The target is the GNAT-family toxin component of a Bordetella holmesii toxin-antitoxin system: MSTTQTWRIRALSASDLDTHLTALADVLQACVAGGASVNFLLPYSLQSATAFWRDKVRPGLQDGGVYLLAAWRGDTLEGTVQLDLDTPPNQPHRAEIRKLLVHPRARRQGLARALMLEVMVTCSP

The starting design is a 73-residue minibinder: NFRKLLFDLAAKFAPPSDKGDPFLRITIDGDDDGKEKTSRNDFYRSPKTNKLILRETADGKVETFESDEPVPQ

A model of the two together, with the target as the first chain:
């Protein structure tokens, strides 16, 4: 197995999300503009992307049960993934992994795989 | 193969329950395998074969895949 890791991947606290909010919004906006998600209306503004992270993601980090992993190449945030283990009682599944986002500039370089491998590490003893 | 990685991850979440509901849902937005659309990947445990079943929904189409081996008990 040969892995040349070009990304640093770590979990973000709610405070970390605040610090990186603009970079997170950029990743989401770029992914939506490229047709990555059918859940958002186009054109998708940076303001809407910022509101998504602040309003829909941040509470889970604060309350627990949700992990947000982010990947940097140097100082540039290029991808995310969320692991939600606090599934509401009315949902049939036990866990959800969502918003596996890879910025278009970082595609086809193994980032999605690297993020998912880190999810596996996060879930393992 | 990225799909194989998803099956490996799902094996870690596979419950003894087979209530017909997905036990793991993975939503991919902008993955690096060249896909242009969001995909939803629901994992089930087959009650008959004890294999993992993946239902992939993308671009209005549903595809089904199975693991090569049953989930260890």
């Amino acid at each position: 197995m040969s892995t040349t890791q070009t990304w640093r991947i770590r979990a973000l606290s709610a405070s970390d999300l605040d610090t990186h909010l603009t970079a997170l919004a950029d990743v989401l906006q770029a992914c939506v503009a490229g047709g990555a998600s059918v859940n958002f209306l186009l054109p998708y503004s940076l303001q809407s992307a910022t509101a998504f992270w602040r309003d829909k993601v941040r509470p889970g980090l604060q309350d627990g049960g949700v992990y947000l992993l982010a990947a940097w190449r140097g100082d540039t945030l290029e991808g995310t993934v969320q692991l939600d283990l606090d599934t509401p009682p009315n949902q049939p599944h036990r866990a959800e992994i969502r918003k596996l986002l890879v910025h278009p500039r970082a595609r086809r370089q193994g980032l999605a795989r690297a993020l998912m491998l880190e999810v596996m590490v996060t879930c393992s003893p | 193969n990225f799909r194989k990685l998803l099956f490996d991850l799902a094996a870690k979440f596979a419950p003894p329950s087979d209530k017909g509901d997905p036990f793991l849902r993975i939503t991919i937005d902008g993955d690096d395998d060249g896909k242009e659309k969001t995909s939803r990947n629901d994992f089930y445990r087959s009650p008959k074969t004890n294999k993992l079943i993946l239902r992939e929904t993308a671009d209005g189409k549903v595809e089904t895949f199975e693991s090569d081996e049953p989930v260890p008990q």

The site combines a target helix, running from A112 to C123, with a strand around A95 and I97. The binder's first helix lays F2, L5, L9 and F13 against this largely hydrophobic surface, while its first strand, F23 to I28, pairs with the target strand through backbone hydrogen bonds. All complexes here are models, and every binding outcome is a prediction drawn from them. Each trial is compared with the parent, the best design up to that point.

L5W+G30Y+D32F ranks far worse. Helical L5 lies against target R113, M116 and L117 in the parent, loop residue D32 meets A112, and G30 only grazes the target. The variant cannot be placed reliably, so crowding by the aromatic rings is only a guess.

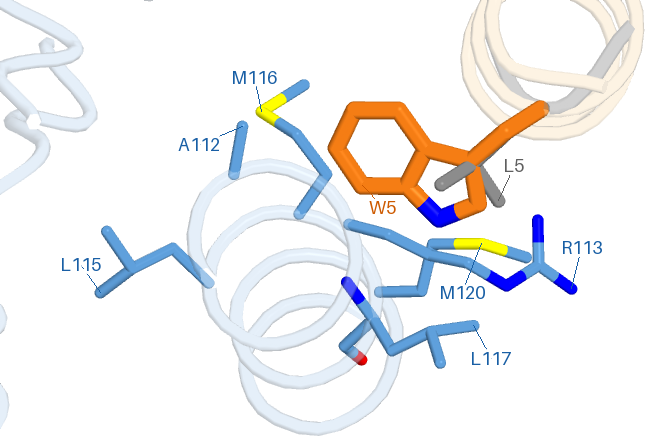
L5W overlaid on the parent's pose near target R113, M116 and L117, with the old side chain gray, the new one orange and target residues blue. Throughout, dashed lines are the polar contacts of just the one model drawn; the discussion ignores those that don't recur across predictions.

L9V+D18S+D29E ranks better and becomes the parent. In the helix, the shorter V9 gives up target I97 and V119, keeps M120 and reaches M116, while F13 gains L83. In the loop, E29 retains the salt bridge to target K99 but loses the backbone bond to L100. Position 18 has no lasting contact. The helix may simply seat better with valine.

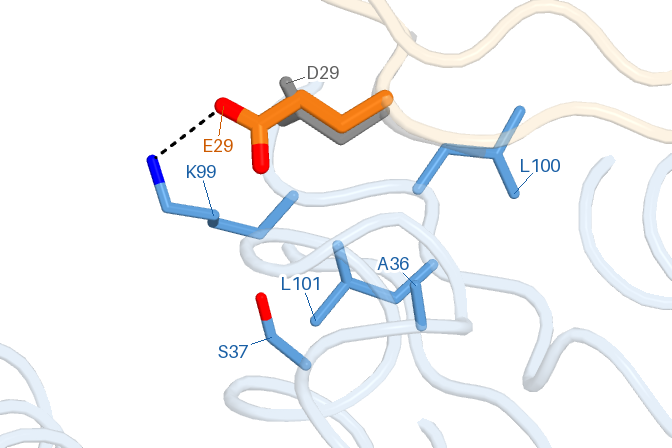
D29E beside target A36, K99, L100 and L101.

With V9L+E29D+A58V, predicted binding is weaker. L9 returns to target I97 and V119, F13 loses L83, and D29 recovers its bond to L100 without the K99 salt bridge. Since V58 makes no stable contact, this partial reversal suggests that V9, E29 or both underlie the earlier gain.

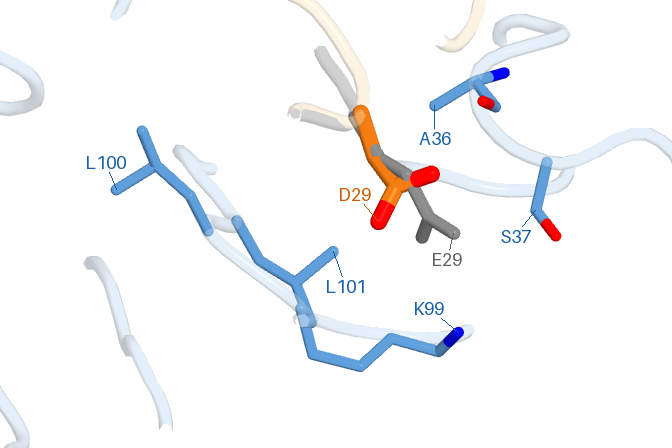
E29D beside target A36, K99, L100 and L101.

D21E+I28L+K37P is expected to help and is carried forward. The contacts offer little explanation: loop residue 21 brushes target P92 instead of Q91, L28 at the strand's end loosens its contact with L100, and position 37 stays uninvolved. Proline might stiffen its loop, but its effect is not isolated.

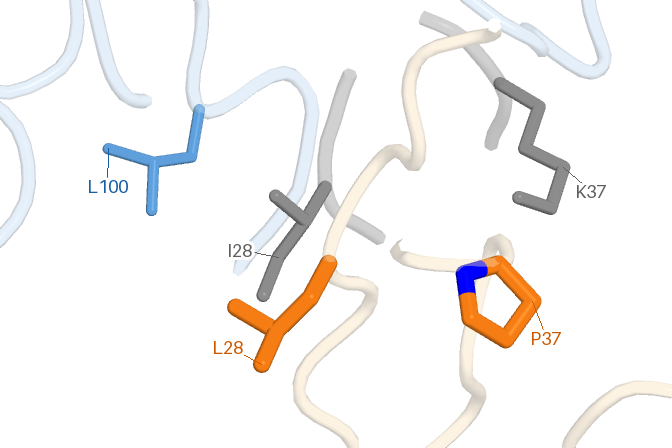
I28L and K37P, shown with target L100.

Predicted binding is much weaker for F13S+P22W+F23S. Serine strips the helix of a ring that covers target L83, A95, V119 and C123, leaving only a faint contact with C123. W22 lies against target H93 rather than P92, and S23 still bonds to the target backbone, so the vacated hydrophobic patch is the likeliest cause.

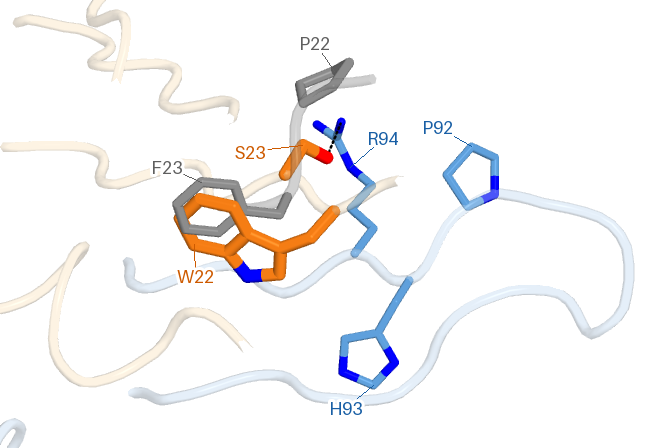
F23S and P22W near target P92, H93 and R94.

I26F+E29V+T38R ranks much worse. F26 meets the same target residues as I26, I97 and M116, but the binder shifts, perhaps to accommodate the ring. In the loop, V29 loses the glutamate's contact with target V38, and R38 loses the threonine's hydrogen bond to the backbone of target S37.

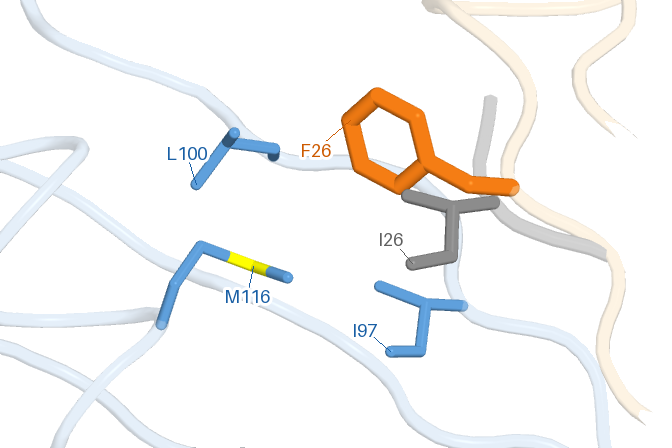
I26F among target I97, L100 and M116.

V9I+F23V+R25P is expected to hurt considerably. I9 keeps target M116 and M120, but the strand pairing frays and the binder moves. V23 loses its backbone bonds to target R94 and A95, and P25 bonds to I97 but no longer to A95. Proline has no amide hydrogen to donate, which plausibly contributes.

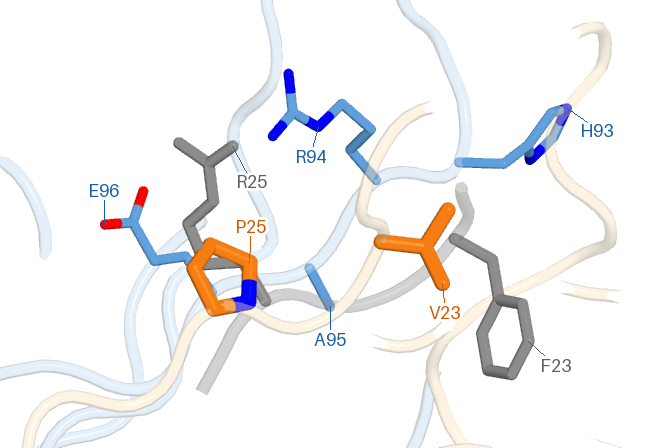
R25P and F23V along target H93, R94, A95 and E96.

R25K+I26L+D31M also ranks far worse, with an altered pose. K25 preserves the backbone pairing but leaves target H93 and sits near the like-charged R94. L26 keeps target I97 and loses M116, while M31 in the loop picks up L100. Isoleucine's branched shape, well suited to strands, may matter at position 26.

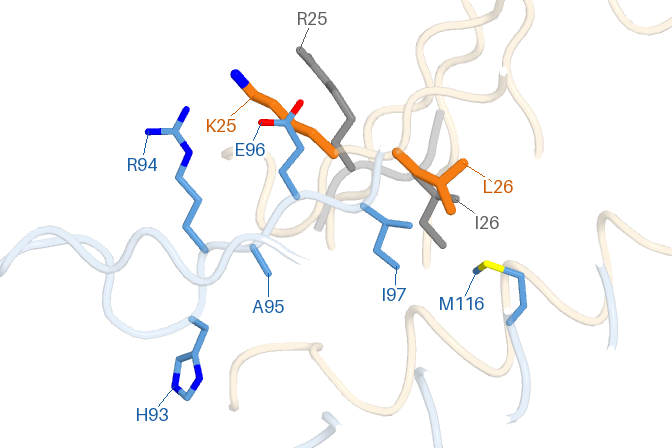
R25K and I26L near target H93, R94, I97 and M116.

For L6N+F13L+E21Q, predicted binding is far weaker. In the parent, L6 and E21 only skim target M116 and P92, whereas F13 is well packed. No dependable pose emerges, but leucine may be too small to replace the ring, and asparagine may destabilize the helix.

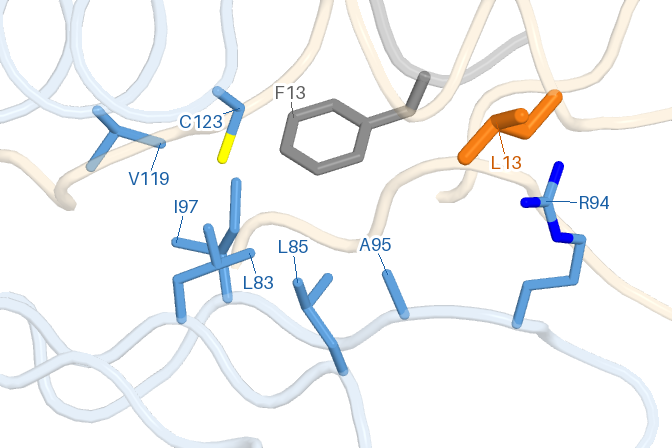
F13L overlaid on the parent's pose near target L83, A95, V119 and C123.

D8Q+V9I+P15K ranks about level with the parent, which is retained. Q8 remains marginal to target M120, I9 matches valine's contacts with M116 and M120, and loop residue K15 reaches H93. Isoleucine thus seems tolerated at position 9, pointing to the strand mutations as the trouble in V9I+F23V+R25P.

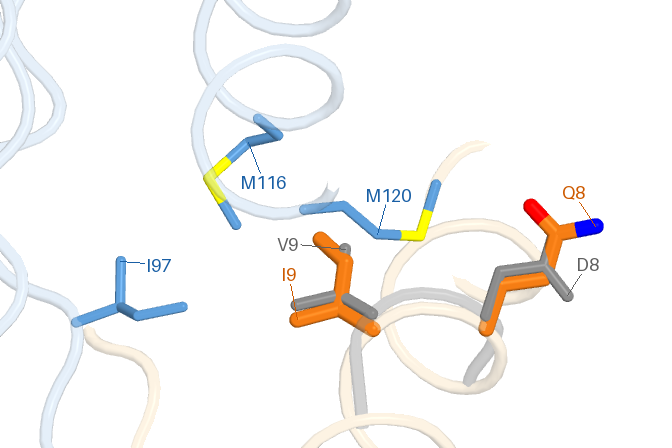
V9I and D8Q near target I97, M116 and M120.

F2Y+F23A+L24I is expected to hurt. Y2 keeps target R113 but loses A112, possibly because its hydroxyl suits that nonpolar spot poorly. On the strand, A23 loses the backbone bond to target R94, and I24 keeps A95 but not I97. Any of these losses could contribute.

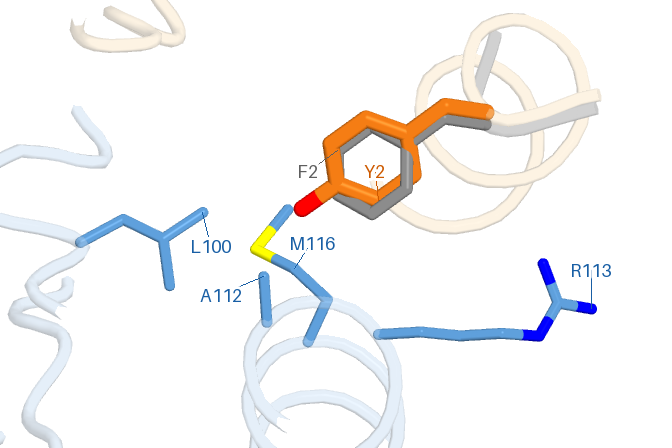
F2Y near target L100, A112, R113 and M116.

P22D+F23L ranks far worse. D22 abandons the proline's contact with target P92, and L23 no longer bonds to the backbone of R94 or A95. Although F23's contacts are made through its backbone, its ring, together with the rigid P22, may hold the start of the strand in shape.

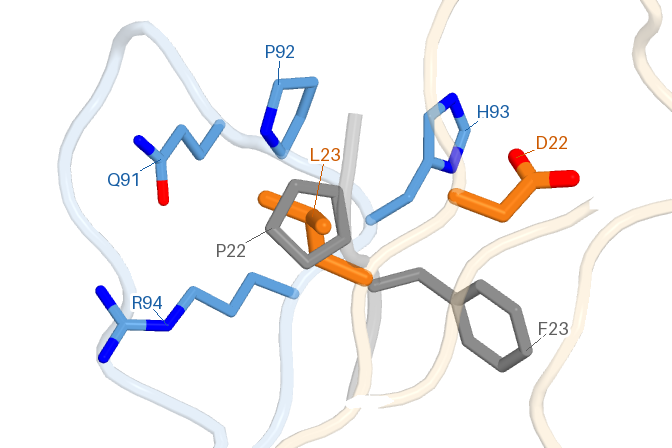
F23L and P22D beside target P92, H93 and R94.

Predicted binding becomes much weaker with F2L+D8W+D33H. L2 loses the ring's hold on target A112 and R113, even as W8 adds packing against L117 and M120. Loop residue 33 trades a loose approach to target R107 and R108 for one to G34 and G35. Losing the ring, or an acid near those arginines, may outweigh the added packing.

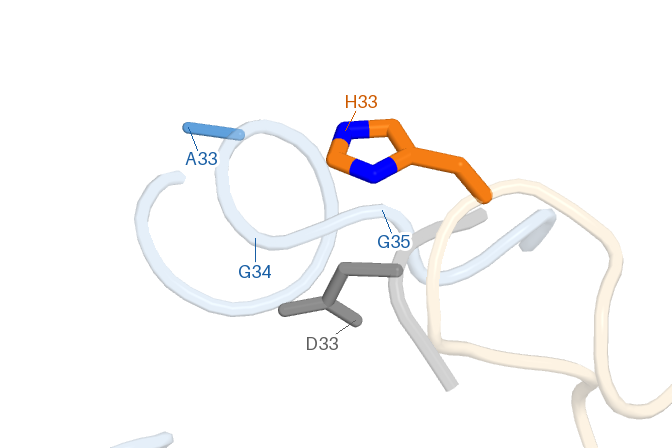
D33H near target A33, G34 and G35, with the parent overlaid on the variant's pose.

L6M+Y44R ranks better and becomes the parent. Neither M6 in the helix nor R44 in the second strand has a persistent target contact, and L6 only grazed M116. Binder F2, however, gains target L100 and M116, while F13 loses A95. Any benefit is probably indirect, and the mutations cannot be separated.

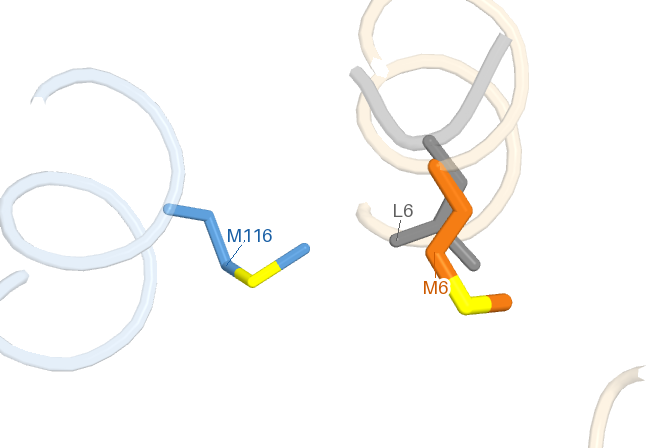
L6M near target M116.

L5I+L24Q is expected to hurt badly. I5 keeps target R113 but loses M116 and L117, and the polar Q24 gives up leucine's packing on A95 and I97. The binder shifts, consistent with a loss of hydrophobic support from both helix and strand.

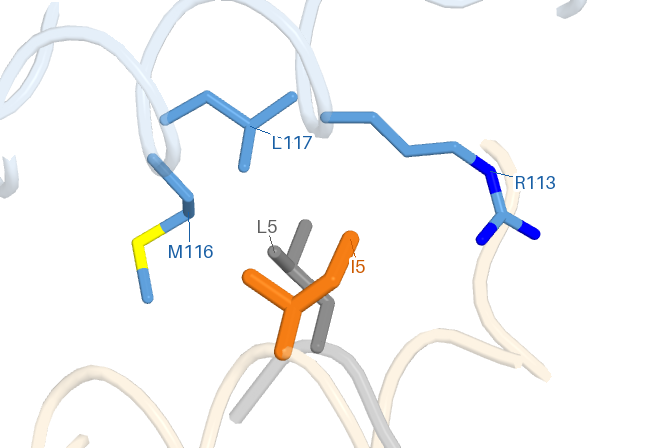
L5I beside target R113, M116 and L117.

V9Y+K12R ranks far worse. Y9 exchanges target M116 for I97, and R12 only skims M120 and S124, where lysine rests firmly. Binder F13 regains target A95 but loses V119 and C123, and L24 loses I97, suggesting that the bulky tyrosine displaces its neighbors.

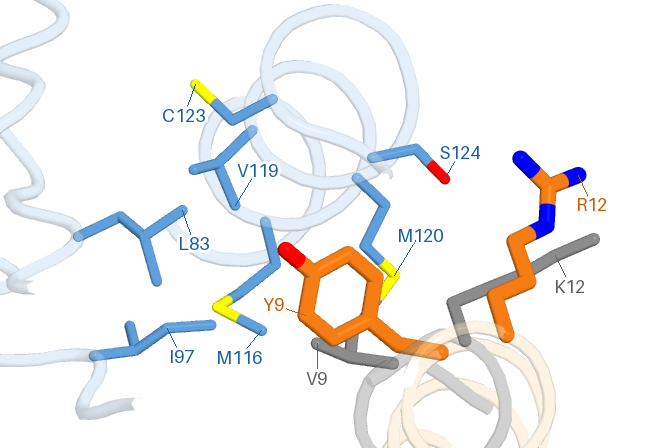
V9Y and K12R near target I97, M116, M120 and S124.

The best design overall carries L6M+L9V+D18S+D21E+I28L+D29E+K37P+Y44R and ranks far better than the start, with a confidently predicted interface: NFRKLMFDVAAKFAPPSSKGEPFLRITLEGDDDGKEPTSRNDFRRSPKTNKLILRETADGKVETFESDEPVPQ

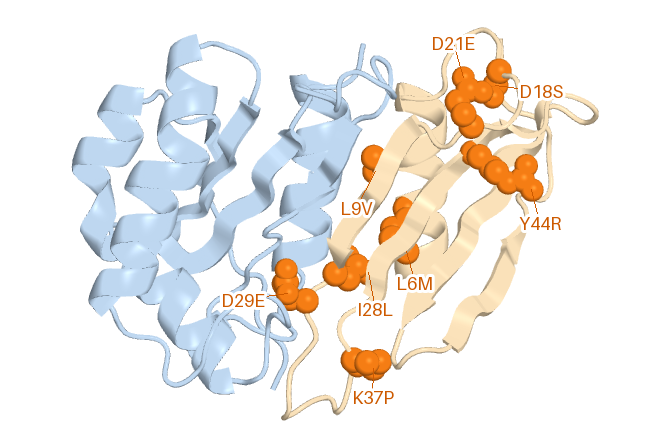
The final complex, with the target pale blue, the binder pale orange and side chains that differ from the start as orange spheres.

The predictions favor a binder helix fitted closely to the target's hydrophobic face: phenylalanine at position 2 against L100, A112, R113 and M116, leucine at 5 against M116 and L117, valine or isoleucine at 9 against M116 and M120, lysine at 12 over M120, and phenylalanine at 13 against L83, V119 and C123. They also favor a strand that pairs with target A95 and I97, keeping P22, F23 and R25 and packing through L24 and I26. In the final model the following loop adds salt bridges from binder D31 and D33 to target R107, which suggests keeping both acidic.

Because the mutations come in groups, these preferences are inferences. The changes to avoid appear to be smaller side chains at binder positions 2, 13 and 23, aromatic bulk at 5, 9 and 26, a polar residue at 24, and proline within the paired strand.